User: The target is a STAS/SEC14 domain-containing protein from Gammaproteobacteria.

Target sequence: MQHGLNDVELQGNLFICRPKGAFNLEGVTEYETKFAHMAATLKGQVWGILNIYHDYETGGPDVQQRIWSQFNWSANHGCDFIGFVICNPLHEFAAKQTIKGIDIKQMKTFHDEPSAFAWIEQALQEANA

Starting nanobody, numbered sequentially along the chain: QVQLVESGGGVVQTGDSLMLSCTVSGHTGSIIIAGWFRQTPRKQREFVAAITWSDGATIYGNSVKGRFTVSRDNAKNMVYLRMNSLKPEDTAVYFCAVLIYIPLSGSSSRTYIYWGQGTQVTVSS

Modelled complex:
Amino acid sequence: MQHGLNDVELQGNLFICRPKGAFNLEGVTEYETKFAHMAATLKGQVWGILNIYHDYETGGPDVQQRIWSQFNWSANHGCDFIGFVICNPLHEFAAKQTIKGIDIKQMKTFHDEPSAFAWIEQALQEANA
Amino acid sequence: QVQLVESGGGVVQTGDSLMLSCTVSGHTGSIIIAGWFRQTPRKQREFVAAITWSDGATIYGNSVKGRFTVSRDNAKNMVYLRMNSLKPEDTAVYFCAVLIYIPLSGSSSRTYIYWGQGTQVTVSS
């Protein structure tokens, strides 16, 4: 049985991810499948991911390794921008450690959605101009 | 029941050092991050420092960077805060906090933040 839900939406070249709850490997696998189908439409484009963590409760070490692998794959396949909407300092630190060592062009954290959307939409517009 | 117990608070003078300890007991999950917050009567709780349990990476609030050091002892389930060059502005109740992942087989596993009851640090002029 999967744990965790991620409402993944692709708007143009921006993934908007709203994970909810704590994830197990089954929950991560379901999310990875959705993501892979959508990402296939973006070959040759610069794209981004915005993670909105209002209700996200993370996952264990095995889940965090799978998340690392997906961000690493993304960074090597056209994803230049990753944003996080997080208000909790401990969760923010956890998120930054999850992507440690990944060569992402720009990564930023925000305390509100409007600021995050403004940044990443502008960044993507400039990168694909 | 998860319990966090702080110790080591007290009254010291400007320029002194002090070490706080926090013992984490009663948990059945994995500590992911441990940290310290502080609060004065008229302000919201301020982030001080945090450390990842597995690899010891640290982060500090701007007001304490360079003066405070967070550390942990995985074997003893303890978190420490060494506070050097103390200032009157550091006077506060200091709280230990931990982020613990608890795997459950049912509907969801959960990540929880647990808080200690706090220990008073007072820095005299």

Reply: All structures and binding outcomes here are computational predictions, and none has been measured.

User: What happens when the nanobody's isoleucine 59 goes to proline in CDR2 and leucine 99 to arginine in CDR3?

Reply: The mutant ranks worse, so the starting design remains the parent. Neither has a reliably placed complex, which leaves no contacts to explain the loss.

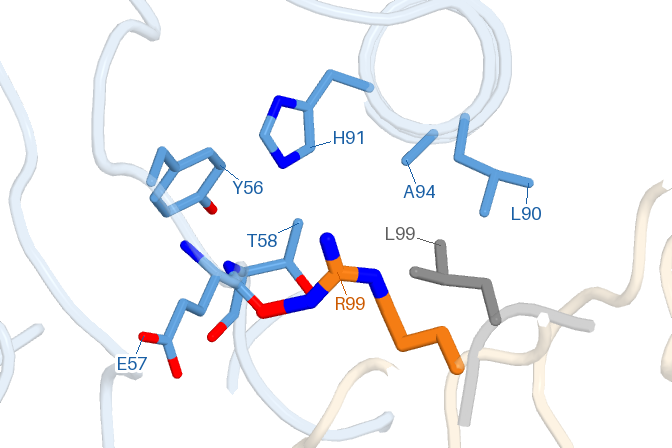
Leucine 99 to arginine near target Leu90, His91 and Ala94, with the old side chain gray, the new one orange and target residues blue. Here and below, any dashes link polar atoms that lie close in one sampled model; a bond that most other predictions lack is treated as absent in the text.

User: And leucine 99 to threonine alone?

Reply: That is predicted to impair binding and is dropped. Threonine is smaller and more polar, but the binding position stays too uncertain to say why that matters.

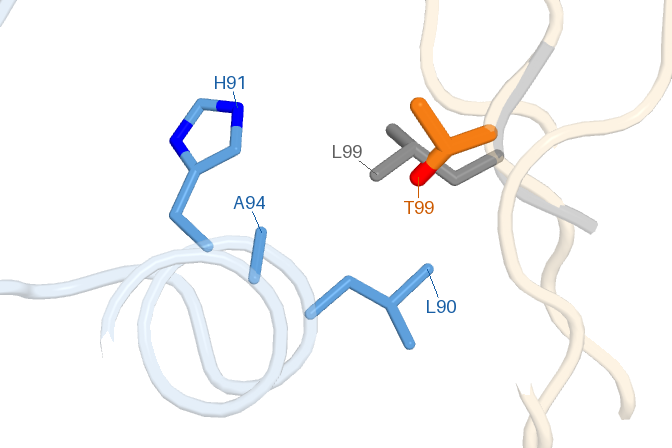
Leucine 99 to threonine, with target Leu90, His91 and Ala94.

User: What about leucine 104 to valine with serine 109 to tyrosine, in CDR3?

Reply: The pair is predicted to be neutral, and the parent stays. Tyr109 rests against target Gly60, while Val104 finds no lasting partner. The parent's uncertain placement prevents a comparison of contacts.

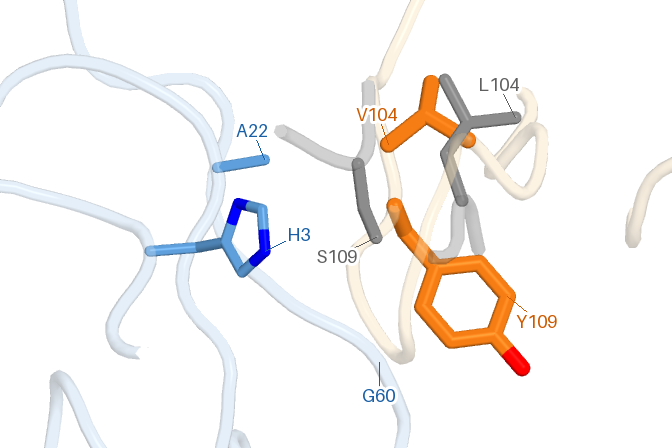
Serine 109 to tyrosine and leucine 104 to valine, with target His3, Ala22 and Gly60.

User: How does alanine 50 to phenylalanine, in CDR2, fare?

Reply: It is a predicted loss and is not kept. The ring may be too bulky here, though there is no dependable complex to confirm that.

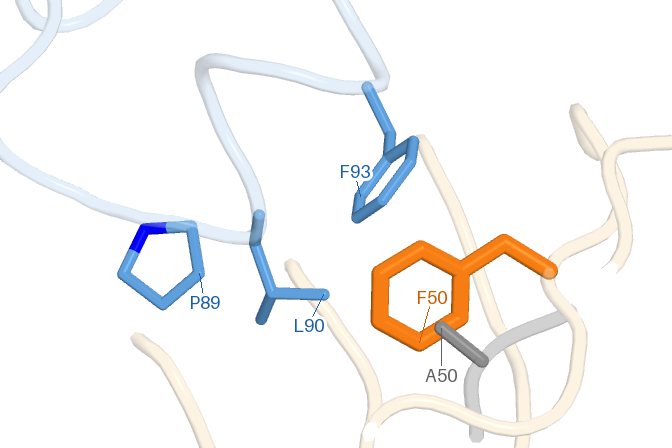
Alanine 50 to phenylalanine, with target Pro89, Leu90 and Phe93.

User: And threonine 52 to asparagine, also in CDR2?

Reply: This is predicted to improve binding and becomes the parent. The nanobody now settles into a defined position, with Asn52 against Phe93 and Gln97 on a target helix. Its flat, polar amide may suit that aromatic and polar pairing better than branched threonine does.

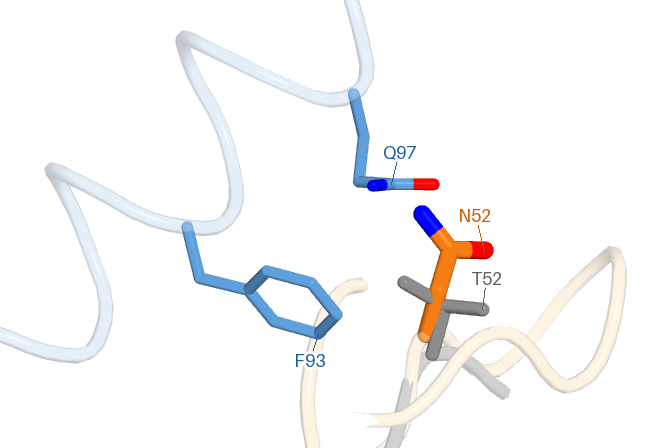
Threonine 52 to asparagine, with target Phe93 and Gln97.

User: What do isoleucine 33 to proline, in CDR1, and asparagine 52 to arginine do together?

Reply: They give a large predicted loss, so the parent stands. Ile33 lies against target Phe93 and Ala94, and Asn52 against Phe93 and Gln97, whereas the mutant cannot be placed reliably. Proline may distort the loop, or arginine may crowd the helix.

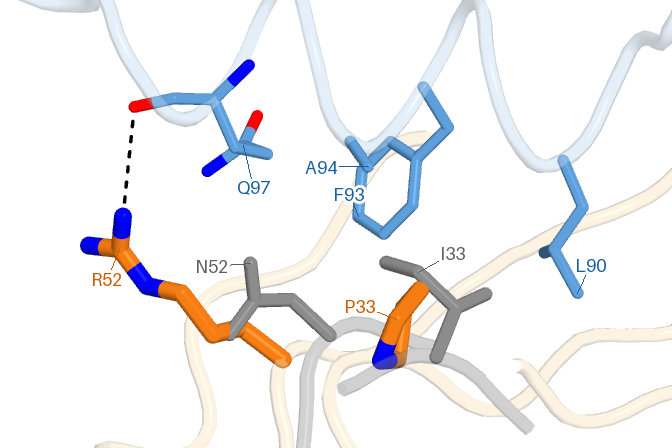
Isoleucine 33 to proline and asparagine 52 to arginine, with target Leu90, Phe93, Ala94 and Gln97.

User: How about aspartate 55 to glutamate in CDR2, with serine 108 to lysine in CDR3?

Reply: The combination is predicted to be harmful and is discarded. Glu55 preserves the salt bridge to target Lys100, but Lys108 loses serine's contact with target His3. The nanobody's Thr111 also rearranges its hydrogen bonds around target Glu57 and Thr58. Either mutation could be responsible.

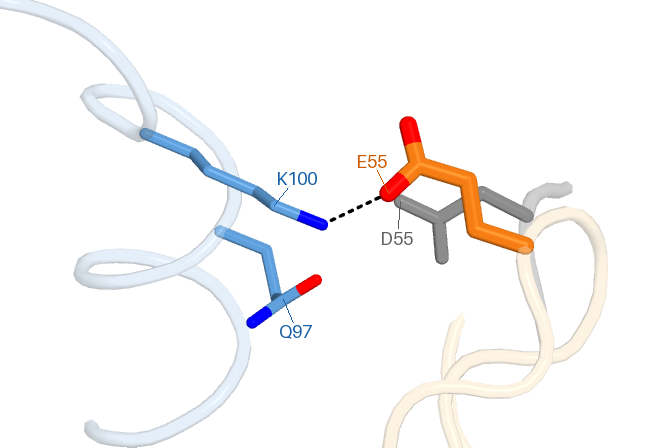
Aspartate 55 to glutamate, with target Gln97 and Lys100.

User: And tyrosine 101 to arginine with serine 109 to threonine, in CDR3?

Reply: This mutant ranks far worse and is set aside. In the parent, Tyr101 covers target Gly59 and Gly60, and the Ser109 backbone hydrogen-bonds to target His3. The mutant has no trustworthy placement. Glycines expose flat backbone that plausibly suits a ring better than arginine, although threonine may share the blame.

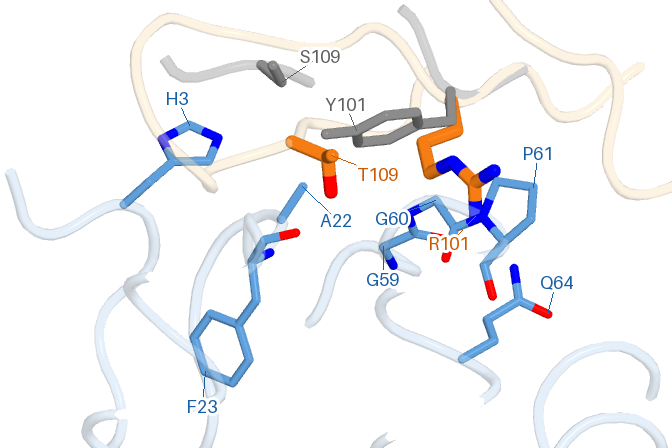
Tyrosine 101 to arginine and serine 109 to threonine, overlaid on the parent's pose, with target His3, Gly59 and Gly60.

User: What follows from isoleucine 51 to phenylalanine in CDR2 and leucine 99 to phenylalanine?

Reply: They are predicted to be strongly deleterious, and the parent is unchanged. Ile51 only grazes target Phe93, while Leu99 sits against target His91. With both enlarged, the complex becomes uncertain, perhaps because one or both rings lack room.

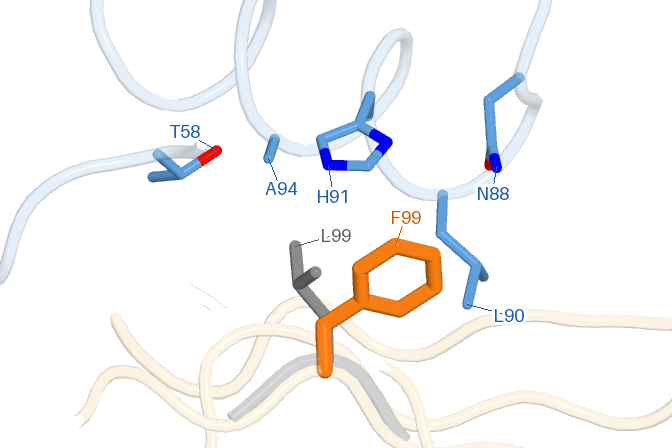
Leucine 99 to phenylalanine, overlaid on the parent's pose, with target Leu90, His91 and Ala94.

User: What about asparagine 52 to aspartate?

Reply: It is a predicted gain and is carried forward. The similarly sized Asp52 stays against target Phe93 and Gln97 and adds a hydrogen bond to Gln97, whose amide can donate to a carboxylate. The nanobody's Asp55 also bonds to Gln97, and its Ile33 reaches target Leu90, suggesting a closer fit along the helix.

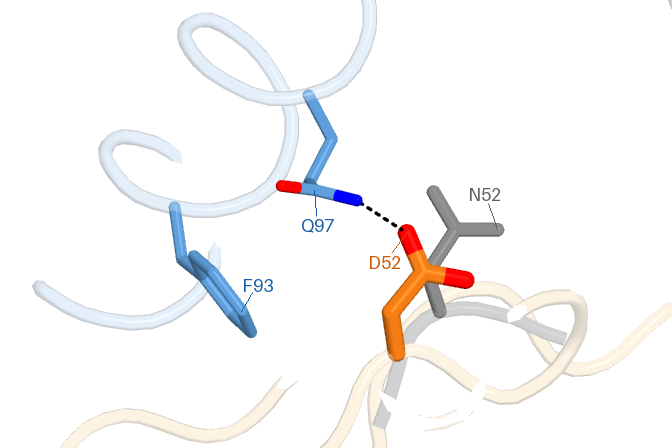
Asparagine 52 to aspartate, with target Phe93 and Gln97.

User: And arginine 110 to asparagine, in CDR3?

Reply: The mutant ranks worse, so arginine stays. Arg110 lies along target Glu57 and forms a salt bridge with it, whereas short, neutral Asn110 merely brushes target Ala22. Losing the charge pair is the likely cost.

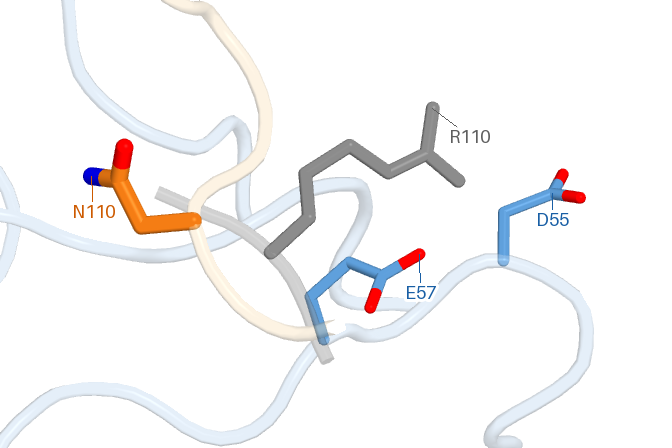
Arginine 110 to asparagine, with target Asp55 and Glu57.

User: How do serine 109 to glutamine and arginine 110 to lysine fare?

Reply: Together they are predicted to be beneficial, making a new parent. Ser109 only skims target Ala22 and Glu57, but Gln109 pairs backbone to backbone with target Phe23 and hydrogen-bonds to the Gly60 backbone. Lys110 retains the Glu57 salt bridge. The nanobody's Thr111 gains hydrogen bonds to Glu57, and its Tyr101 meets target Pro61. Glutamine's reach may help, but neither mutation is isolated.

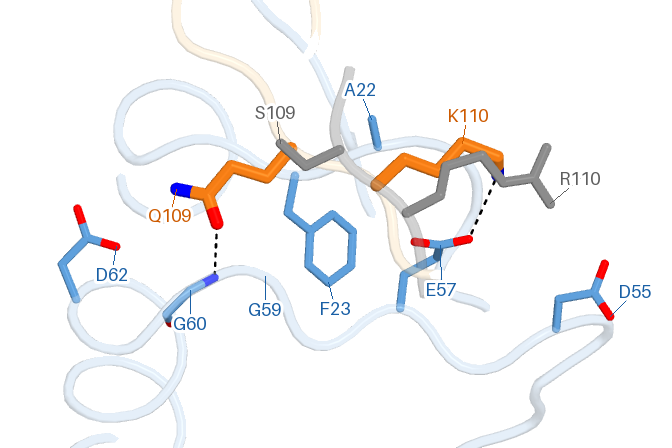
Serine 109 to glutamine and arginine 110 to lysine, with target Phe23, Glu57 and Gly60.

User: What if aspartate 52 goes back to asparagine?

Reply: That is predicted to impair binding sharply, and aspartate is retained. Asn52 still touches target Phe93 and hydrogen-bonds to Gln97, but no longer nestles against Gln97. Elsewhere, the nanobody loses the bonds from Asp55 to target Gln97 and Gln109 to target Gly60, and Tyr101 leaves target Pro61. Although its Ile113 gains target Asn88, the interface seems to loosen broadly.

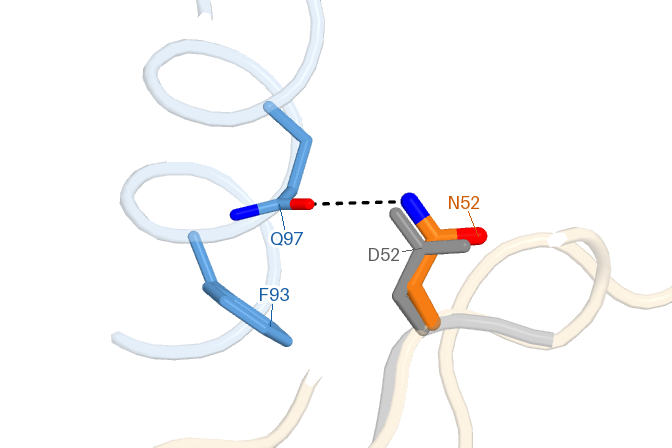
Aspartate 52 to asparagine, with target Phe93 and Gln97.

User: And aspartate 55 to asparagine?

Reply: It is predicted to be deleterious and is left behind. Asp55 hydrogen-bonds to target Gln97 and forms a salt bridge with Lys100. Neutral Asn55 loses both and only brushes Gln97, so the negative charge probably matters.

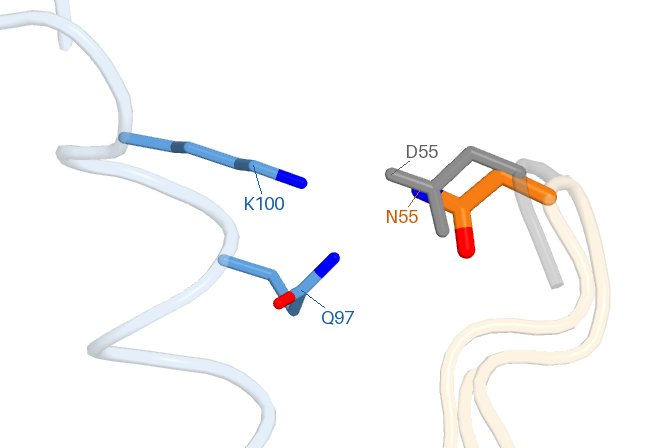
Aspartate 55 to asparagine, with target Gln97 and Lys100.

User: What about serine 30 to glycine, in CDR1, with aspartate 52 to asparagine?

Reply: The mutant ranks better and becomes the parent. Asn52 remains against target Phe93 and Gln97, though positions 52 and 55 lose their hydrogen bonds to Gln97. The nanobody's Ile32 gains target Gly59, and its Ser107 meets target Leu25 and pairs with its backbone. Since Asn52 alone is a large predicted loss, Gly30 appears to make the difference. Neither serine nor glycine here contacts the target steadily, so the effect is presumably indirect, perhaps through loop flexibility.

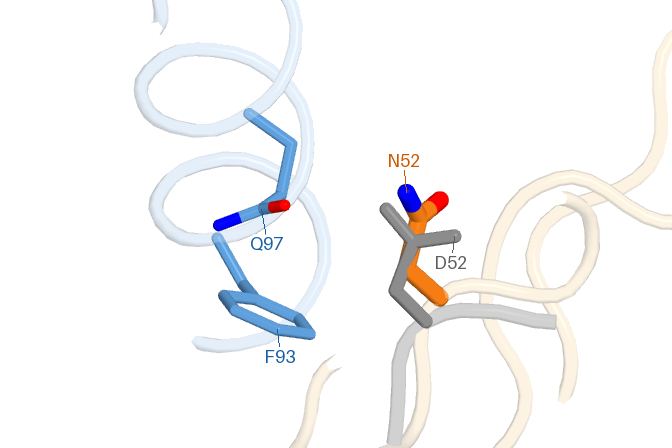
Aspartate 52 to asparagine, with target Phe93 and Gln97.

User: Which design is best overall, and what does this target want?

Reply: The last mutant, carrying Gly30, Asn52, Gln109 and Lys110, ranks far better than the start and has a confidently predicted interface.

Final sequence: QVQLVESGGGVVQTGDSLMLSCTVSGHTGGIIIAGWFRQTPRKQREFVAAINWSDGATIYGNSVKGRFTVSRDNAKNMVYLRMNSLKPEDTAVYFCAVLIYIPLSGSSQKTYIYWGQGTQVTVSS

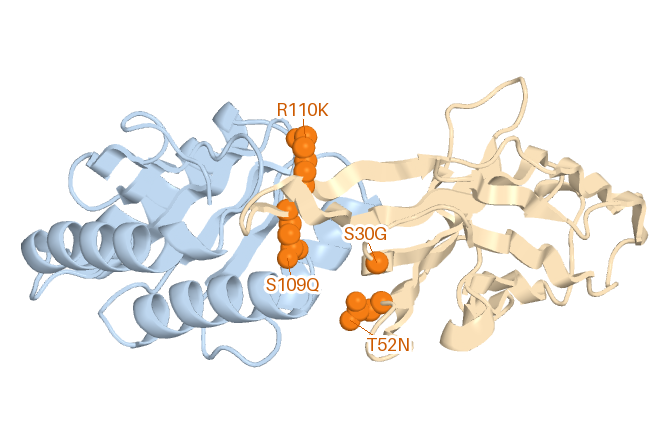
The final complex, with the target pale blue, the nanobody pale orange and side chains that differ from the start as orange spheres.

The predictions favor hydrophobic cover for the target helix from Pro89 to Ala94, supplied by nanobody Ile33, Ala50, Ile59, Leu99 and Ile113, plus framework Phe37 and Phe47. Beside target Phe93 and Gln97, position 52 suits a compact polar residue: aspartate ranks above asparagine alongside Ser30, while the best design pairs asparagine with Gly30.

In CDR3, they favor Tyr101 over target Gly59 to Pro61, and polar residues that bond to exposed target backbone: Ser107 at Leu25 and Glu26, Gln109 at Phe23 and Gly60, and Thr111 at Tyr56. Position 110 suits a positive charge facing target Glu57.

The predictions argue against neutralizing Asp55 or position 110, enlarging Ala50 to phenylalanine, or replacing Leu99 with threonine. Proline at 33 or 59, arginine at 52, 99 or 101, and phenylalanine at 51 or 99 also warrant caution, though each appears only in a double mutant.